The target is a thiamine-binding protein domain-containing protein from Actinomycetota, and the sequence used here may be a single domain of it. Its site combines the edge of a sheet, neighbouring loops and one side of a helix.

Target sequence: MSSEKARAEFTIEPFTEGDPGPHVKETISVAKRSGLNVEIGPFGTTVTGEQEKIFELVSNLLKTAMENGASRVSLQVTSI

The binder is an antibody Fv with a heavy chain (HC) and a light chain (LC), each numbered sequentially.

Starting design: VH: QVQLQESGPGLVAPSQSLSITCTVSGFSLTSYYVNWVRQPPGKGLEWLGMINYGGRTAYNSALKSRLSISKDNSKSQVFLKMNSLHTDDTARYYCARGRLVNADYWGQGTTLTVSS VL: DIVLTQSPASLSASVGETVTITCRASGNEEGNFAWYQQKQGKSPQLLVYSASNLEDGVPSRFSGSGSGTQYSLKINSLQPEDFGSYYCQHTNLKSITFGGGTKLEIK

This is the structural model for those sequences.
């Protein structure tokens, strides 16, 4: 048994600089409410934490983005 | 013991190019971002750009046409190149580790003087 | 790009006083907010990330707060080692921006 850590990095399309739509805003909001470490930057949004919690969050991120009109979510998950 | 150390030319003539090397230890460039930040004498901090763990770069839009950031993961080195130097580019140049975007460890910085 | 306006640009205070430095963002874009301290002659150091989280090793007399376009750094019971310059930073999906800085001097 181990407490593995993971990092999820995601971007949500379409993205309008200065006026992101609800698919972006709602998805970032889900990430921020997760209690995990969230950082927003020029390469997208990154969340770090316990691996099992990252898996649960990713499922919610994908659903939220698509339900709010995203055309694409690009996602990388890295074991750290 | 995370460390970053900048190494640069010190004095450069206008219109020439700057090359600064950031040598890191205590962490892997495949796991962290590196930022470049400068500070003119007596002035505030100005973000120049960054390189992520995968090698993608982002730049300050006002300086983007003159900047290039690259790295060599195996040598633990990050490189800043700035072309077409002006006297206004005189500053202390820092590299700083980002766990992500927030810079948690900084080098001592290296001073560049651009003088004609 | 987001412009950060720090207030005040300079501030004099006595040891033991409480001071507040503010930072206003020009737009309400989703992003991260941080505060850095730079003691004279030294490199900057991260104090606060994600608006209100203290970096490890930062004394509890420092606190960050705010959301949207308005953010503050509060220093309770000012100590001699606290004087120097303070910079806010905003990071969004495009860029990273520093505020113009606040120079804190001991009276």
């Amino acid at each position: 048994m181990s407490s593995e850590k993971a990092r999820a990095e995601f971007t949500i399309e379409p993205f309008t600089e200065g006026d992101p739509g609800p698919h972006v805003k709602e998805t970032i909001s889900v990430a921020k409410r997760s209690g995990l470490n969230v950082e927003i930057g020029p390469f997208g949004t990154t969340v770090t934490g316990e691996q099992e919690k990252i898996f649960e969050l990713v499922s919610n991120l994908l659903k939220t983005a698509m339900e709010n009109g995203a055309s694409r979510v690009s996602l990388q998950v890295t074991s750290i | 013991q995370v460390q970053l150390q900048e190494s640069g030319p010190g004095l450069v003539a206008p219109s020439q190019s700057l090359s600064i090397t950031c040598t890191v230890s205590g962490f892997s460039l495949t796991s962290y971002y590196v930022n470049w930040v400068r500070q003119p004498p007596g002035k505030g901090l100005e973000w120049l750009g960054m390189i992520n763990y995968g090698g993608r770069t982002a730049y300050n839009s006002a300086l983007k046409s003159r900047l290039s950031i690259s790295k060599d993961n195996s040598k633990s080195q990050v490189f800043l190149k700035m072309n077409s130097l002006h006297t206004d580019d005189t500053a202390r140049y820092y590299c700083a580790r980002g766990r992500l975007v927030n810079a948690d460890y900084w080098g001592q910085g290296t001073t560049l003087t651009v003088s004609s | 790009d987001i412009v950060l306006t720090q207030s005040p640009a300079s501030l004099s205070a006595s040891v033991g006083e409480t001071v507040t430095i503010t930072c206003r963002a020009s737009g309400n874009e989703e992003g991260n907010f941080a505060w850095y301290q730079q003691k004279q002659g030294k490199s900057p150091q991260l104090l606060v990330y994600s608006a209100s989280n203290l970096e490890d090793g930062v004394p509890s007399r420092f606190s960050g707060s705010g959301s949207g376009t308005q953010y503050s750094l509060k220093i309770n019971s000012l100590q001699p080692e606290d004087f120097g310059s303070y910079y806010c930073q905003h990071t969004n999906l495009k860029s990273i921006t520093f505020g113009g800085g606040t120079k804190l001097e001991i009276k």

All structures here are computed, and every shift in binding is a prediction about the modelled interface, with nothing measured. At the start, HC Y33, M50, N52, R56 and A58 gather around target F43, HC L100 and V101 meet target E39, and the LC reaches target F15, E17, I28, K32 and I40. Each variant is built on, and compared with, the best design so far, called the template.

What's the verdict on HC T57S with LC N32R/S50M? In the template, HC T57 grazes target F43, LC S50 grazes target V38, and LC N32 rests against target E39 and I40, hydrogen bonding to the I40 backbone.

Unfavourable, with weaker predicted binding. The variant has no reliable pose. Two longer side chains may crowd the target's strand, but no single change can be blamed.

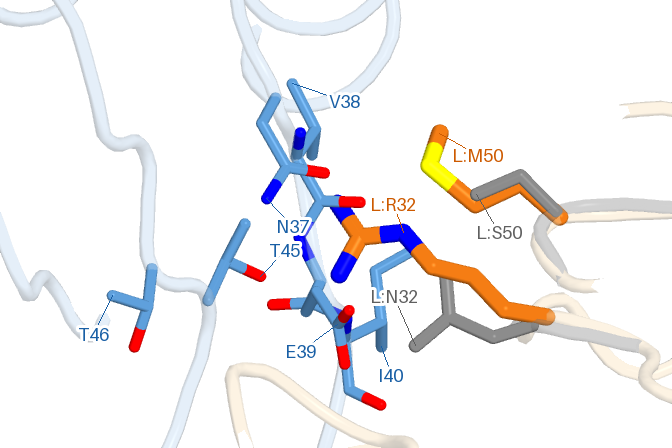
LC N32R/S50M, overlaid on the earlier pose, beside target N37 to I40, with old side chains gray, new ones orange and target residues blue. In every panel, a dashed line is a polar contact in that particular model; the text follows the consensus of the predictions, so the two can differ.

Does LC N53K, at a CDR-L2 position with no lasting target contact, favour binding or disfavour it?

Neither, the prediction suggests. The lysine finds no consistent partner either, which probably explains the lack of effect. The template keeps its asparagine.

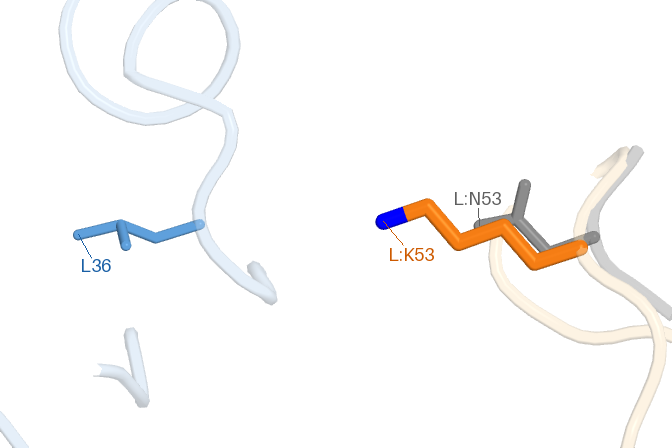
LC N53K with target L36.

Is HC Y33W/Y53F with LC E30M a stronger binder than the template? HC Y33 lies against target F43, HC Y53 hydrogen bonds to target R7 and E9, and LC E30 touches target I28 and forms a salt bridge with K32.

No, it is predicted to be weaker, and its pose is uncertain. The changes add bulk beside target F43 and remove a hydroxyl and a charge, but their effects cannot be separated.

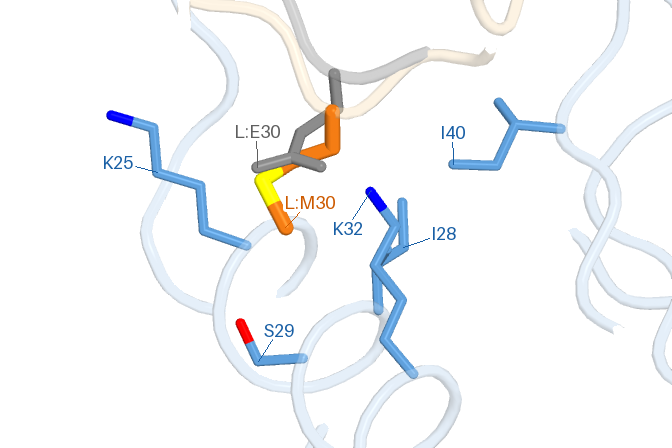
LC E30M near target K25, I28 and K32.

Does HC R99T, replacing a CDR-H3 arginine that only brushes target N37, make this binder stickier?

No, less sticky in the model, which cannot place it with confidence. So faint a contact hardly explains the loss. The arginine may support its own loop or offer positive charge near target E39.

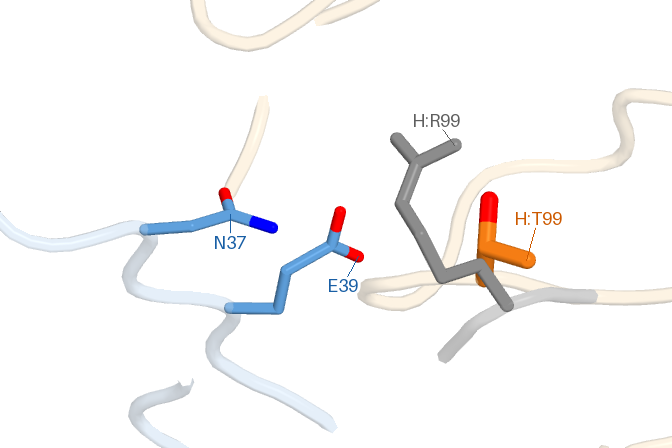
HC R99T, overlaid on the earlier pose, with target N37 and E39.

What's the verdict on HC R99N, which gives up that same light touch on target N37?

Unfavourable: computed binding weakens, again without a dependable pose. Asparagine, like threonine, is short and neutral, so polarity alone seems unable to replace the arginine.

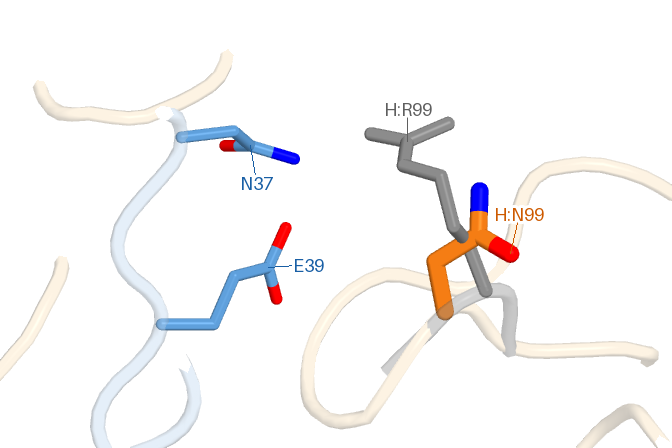
HC R99N, overlaid on the earlier pose, beside target N37 and E39.

Does HC N52D, where CDR-H2 leans on target F43, favour binding or disfavour it?

Neither, it seems from the model. Aspartate is nearly the same size and keeps the contact, suggesting that shape matters more than charge here. Elsewhere, the salt bridge from LC K94 to target E17 disappears. The template stands.

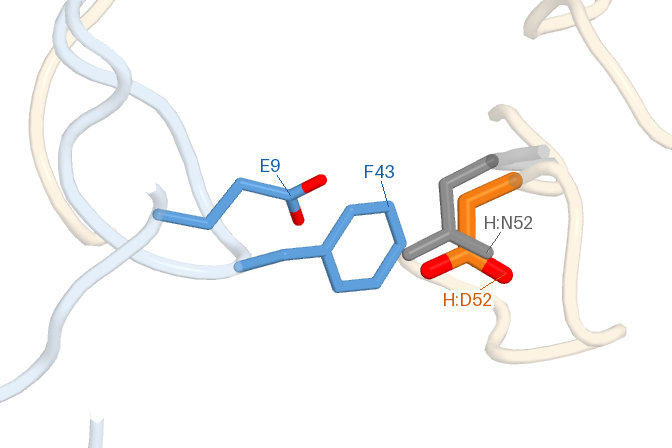
HC N52D with target E9 and F43.

Is HC Y53Q a stronger binder than the template, whose tyrosine lies against target R7 and E9 and hydrogen bonds to both?

No, it is predicted to be equivalent, so the tyrosine stays. Glutamine scarcely reaches either residue, which implies that those hydrogen bonds contribute little, perhaps because water can replace them.

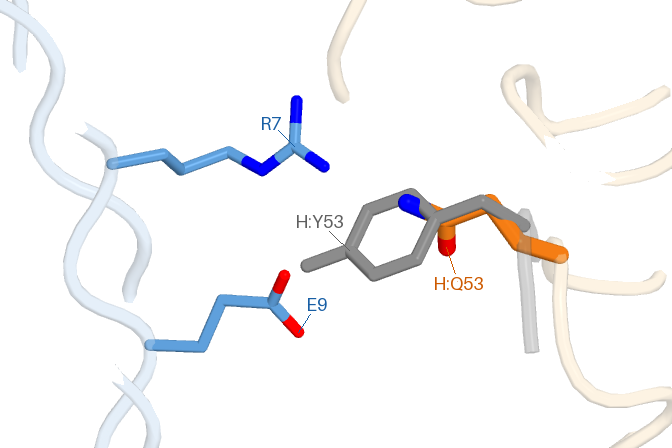
HC Y53Q with target R7 and E9.

Does LC T91V make this binder stickier? The threonine, in CDR-L3, just skims target I40, G41 and P42.

No, about equally sticky by prediction. Valine has a similar shape and skims the same residues. HC Y53 loses its packing on target R7 and HC V101 its backbone hydrogen bond to target E39, with no evident net cost. The change is not kept.

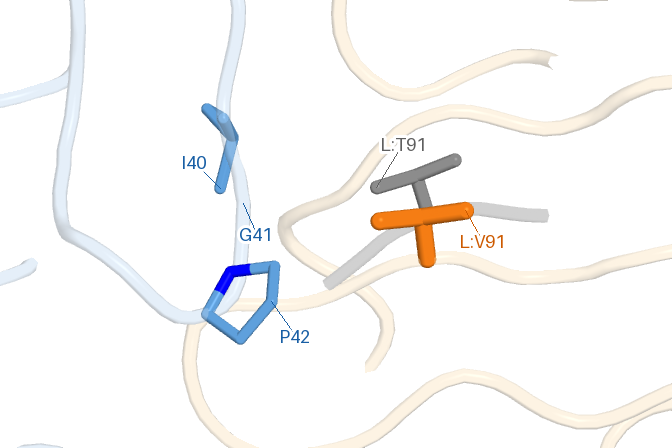
LC T91V beside target I40, G41 and P42.

What's the verdict on HC R99K, another replacement for the arginine that brushes target N37?

Neutral. Predicted binding is about unchanged, though the pose is uncertain and the template keeps arginine. Since lysine holds up where threonine and asparagine do not, length, positive charge or both probably matter here.

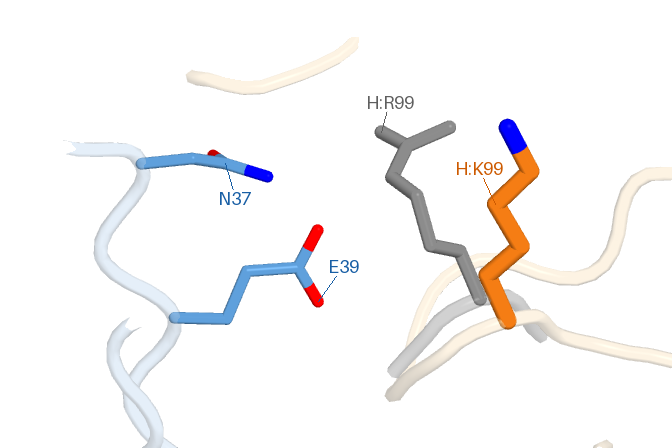
HC R99K with target N37 and E39.

Does LC T91I, at the threonine skimming target I40 to P42, favour binding or disfavour it?

Neither, in the prediction. Isoleucine grazes only target I40 and G41. LC L93 gains contact with target I28 while LC N32 stops packing on target I40. Extra hydrocarbon appears to bring no benefit, and the starting design remains the template.

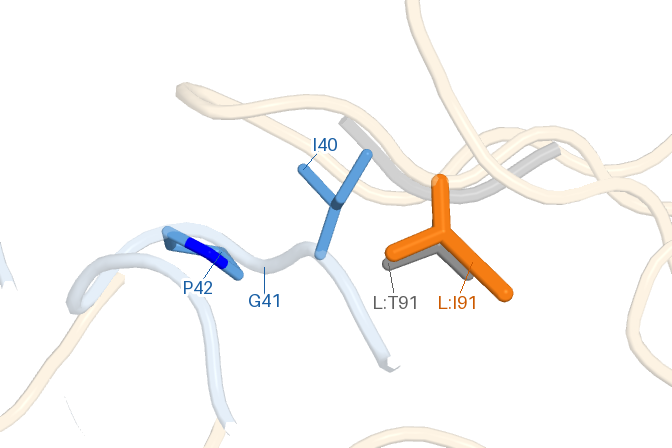
LC T91I beside target I40, G41 and P42.

Is LC K94E a stronger binder than the template? The CDR-L3 lysine rests on target E17 and forms a salt bridge with it.

Yes, it is predicted to be stronger, and it becomes the template. The glutamate lies against target F15 and E17 and hydrogen bonds to the G18 backbone. LC S50 gains a hydrogen bond to target N37, LC T91 gains one to the target I40 backbone, and LC L93 reaches target I28, while HC Y53 stops packing on target R7. Charge alone would argue against this change, so a better seating of the LC probably outweighs the lost salt bridge.

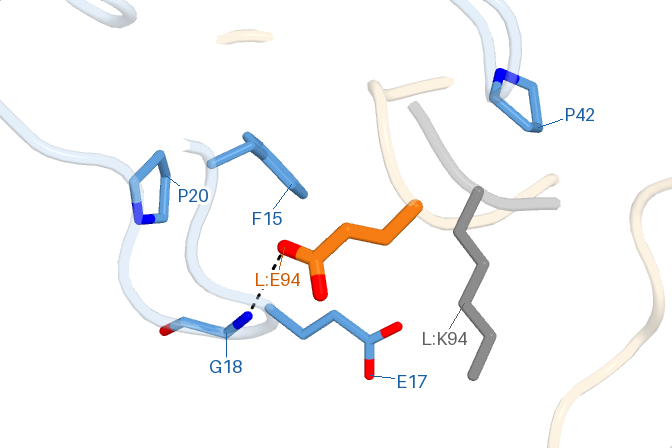
LC K94E with target F15, E17 and G18.

Does HC L100Y, replacing the CDR-H3 leucine that sits on target E39 and T46, make this binder stickier?

Yes, much stickier in the model, and this is the new template. Tyrosine keeps both contacts, adds target G41, F43 and G44, and hydrogen bonds to the backbone of all three. HC N102 also gains a backbone hydrogen bond to target E39. The ring likely fills space that leucine leaves open, while the hydroxyl meets backbone groups in this glycine-rich turn.

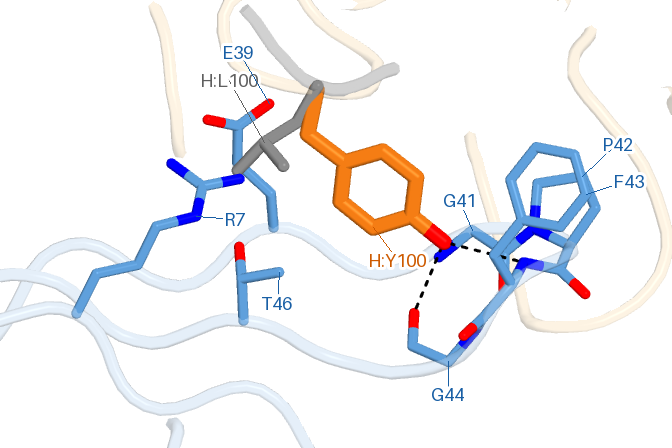
HC L100Y with target E39, G41, F43, G44 and T46.

What's the verdict on HC N52R, at the asparagine resting against target F43?

Strongly unfavourable, with far weaker predicted binding and no trustworthy pose. Aspartate was tolerated on an earlier template, so arginine may be too large for the cluster around target F43, although its positive charge could also contribute.

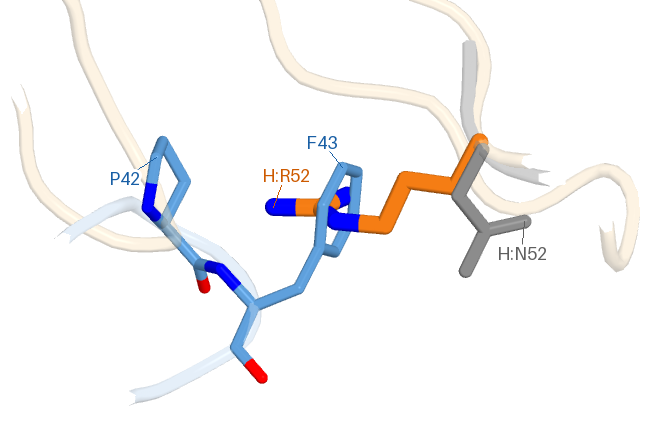
HC N52R, overlaid on the earlier pose, with target P42 and F43.

Does LC E30V/N53K/T91S favour binding or disfavour it? In the current template, LC E30 touches target I28, LC N53 grazes target N37, and LC T91 hydrogen bonds to the target I40 backbone.

The prediction favours it, and all three changes enter the template. LC V30 settles against target P20 and K25, whose ring and long stem plausibly suit a small nonpolar group. LC K53 lies along target L36 and N37 and hydrogen bonds to the G35 backbone. LC S91 keeps the bond to target I40, and LC S50 trades its hydrogen bond to target N37 for packing. The credit cannot be divided, as LC N53K alone was neutral on the starting design and the others were never tried singly.

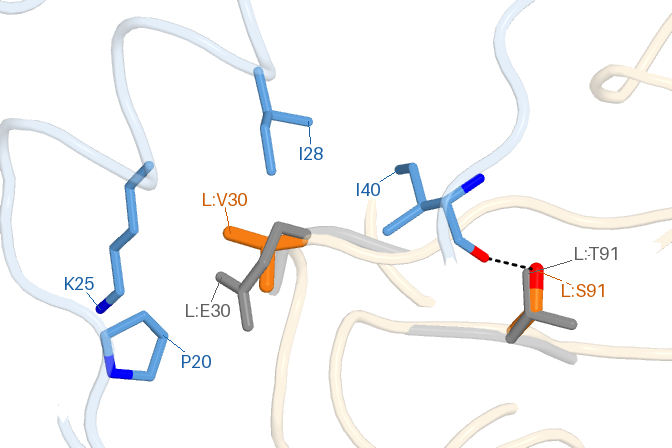
LC E30V/T91S with target P20, K25, I28 and I40.

Is HC Y53H a stronger binder than the template, where the tyrosine now just hydrogen bonds to target E9?

No, the two are computed to be about equivalent, and the template is unchanged. Histidine holds no steady contact with the target. As with glutamine, this suggests a peripheral position.

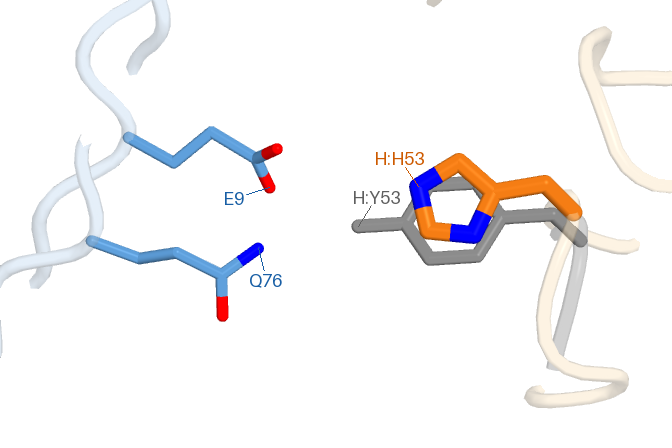
HC Y53H with target E9 and Q76.

Does LC S50W make this binder stickier? The CDR-L2 serine sits against target N37 and hydrogen bonds to the V38 backbone.

No, it is predicted to be less sticky and is dropped. Tryptophan touches target G35 and V38, but the serine's hydrogen bond is gone, and LC K53 loses its hold on target G35, L36 and N37. The large ring probably displaces its neighbour.

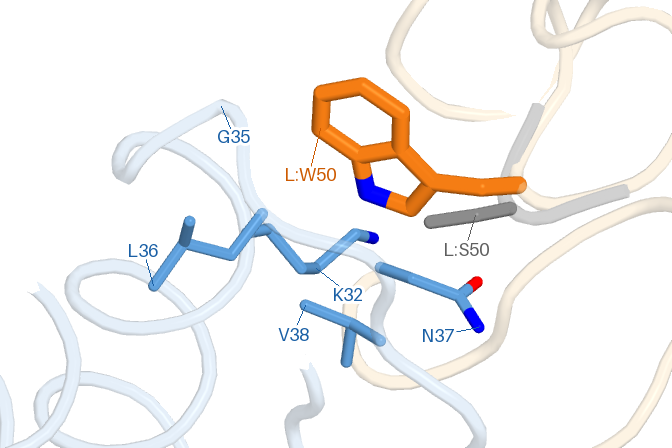
LC S50W with target K32 and G35 to V38.

The best design overall carries HC L100Y and LC E30V/N53K/T91S/K94E. It is predicted to bind far better than the start, with a confidently modelled interface.

Final design: VH: QVQLQESGPGLVAPSQSLSITCTVSGFSLTSYYVNWVRQPPGKGLEWLGMINYGGRTAYNSALKSRLSISKDNSKSQVFLKMNSLHTDDTARYYCARGRYVNADYWGQGTTLTVSS VL: DIVLTQSPASLSASVGETVTITCRASGNEVGNFAWYQQKQGKSPQLLVYSASKLEDGVPSRFSGSGSGTQYSLKINSLQPEDFGSYYCQHSNLESITFGGGTKLEIK

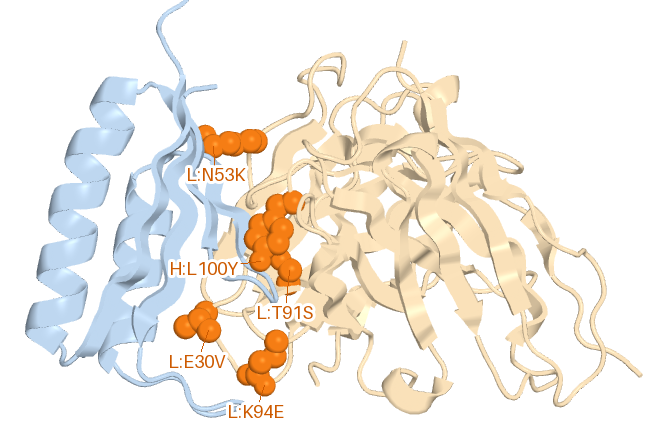
The final complex, with the target pale blue, the binder pale orange and side chains that differ from the start as orange spheres.

The predictions favour a binder that satisfies the target's exposed backbone from G35 to G44 and encloses its F43. The clearest gain comes from tyrosine at HC 100, a ring with a polar tip reaching into the turn, supported by backbone hydrogen bonds from HC V101 and N102 to target E39. HC Y33, M50, R56 and A58 surround target F43, along with a compact residue at HC 52. HC 99 appears to need a long, positive side chain, while HC 53 is tolerant.

On the LC, the models favour small or modest polar side chains facing the strand backbone, namely N32, S50 and S91, with L93 covering target F15, I28 and I40. Glutamate is preferred to lysine at LC 94 despite nearby target E17, and LC V30 and K53 have support only together with S91. They argue against arginine at HC 52, short neutral residues at HC 99 and tryptophan at LC 50.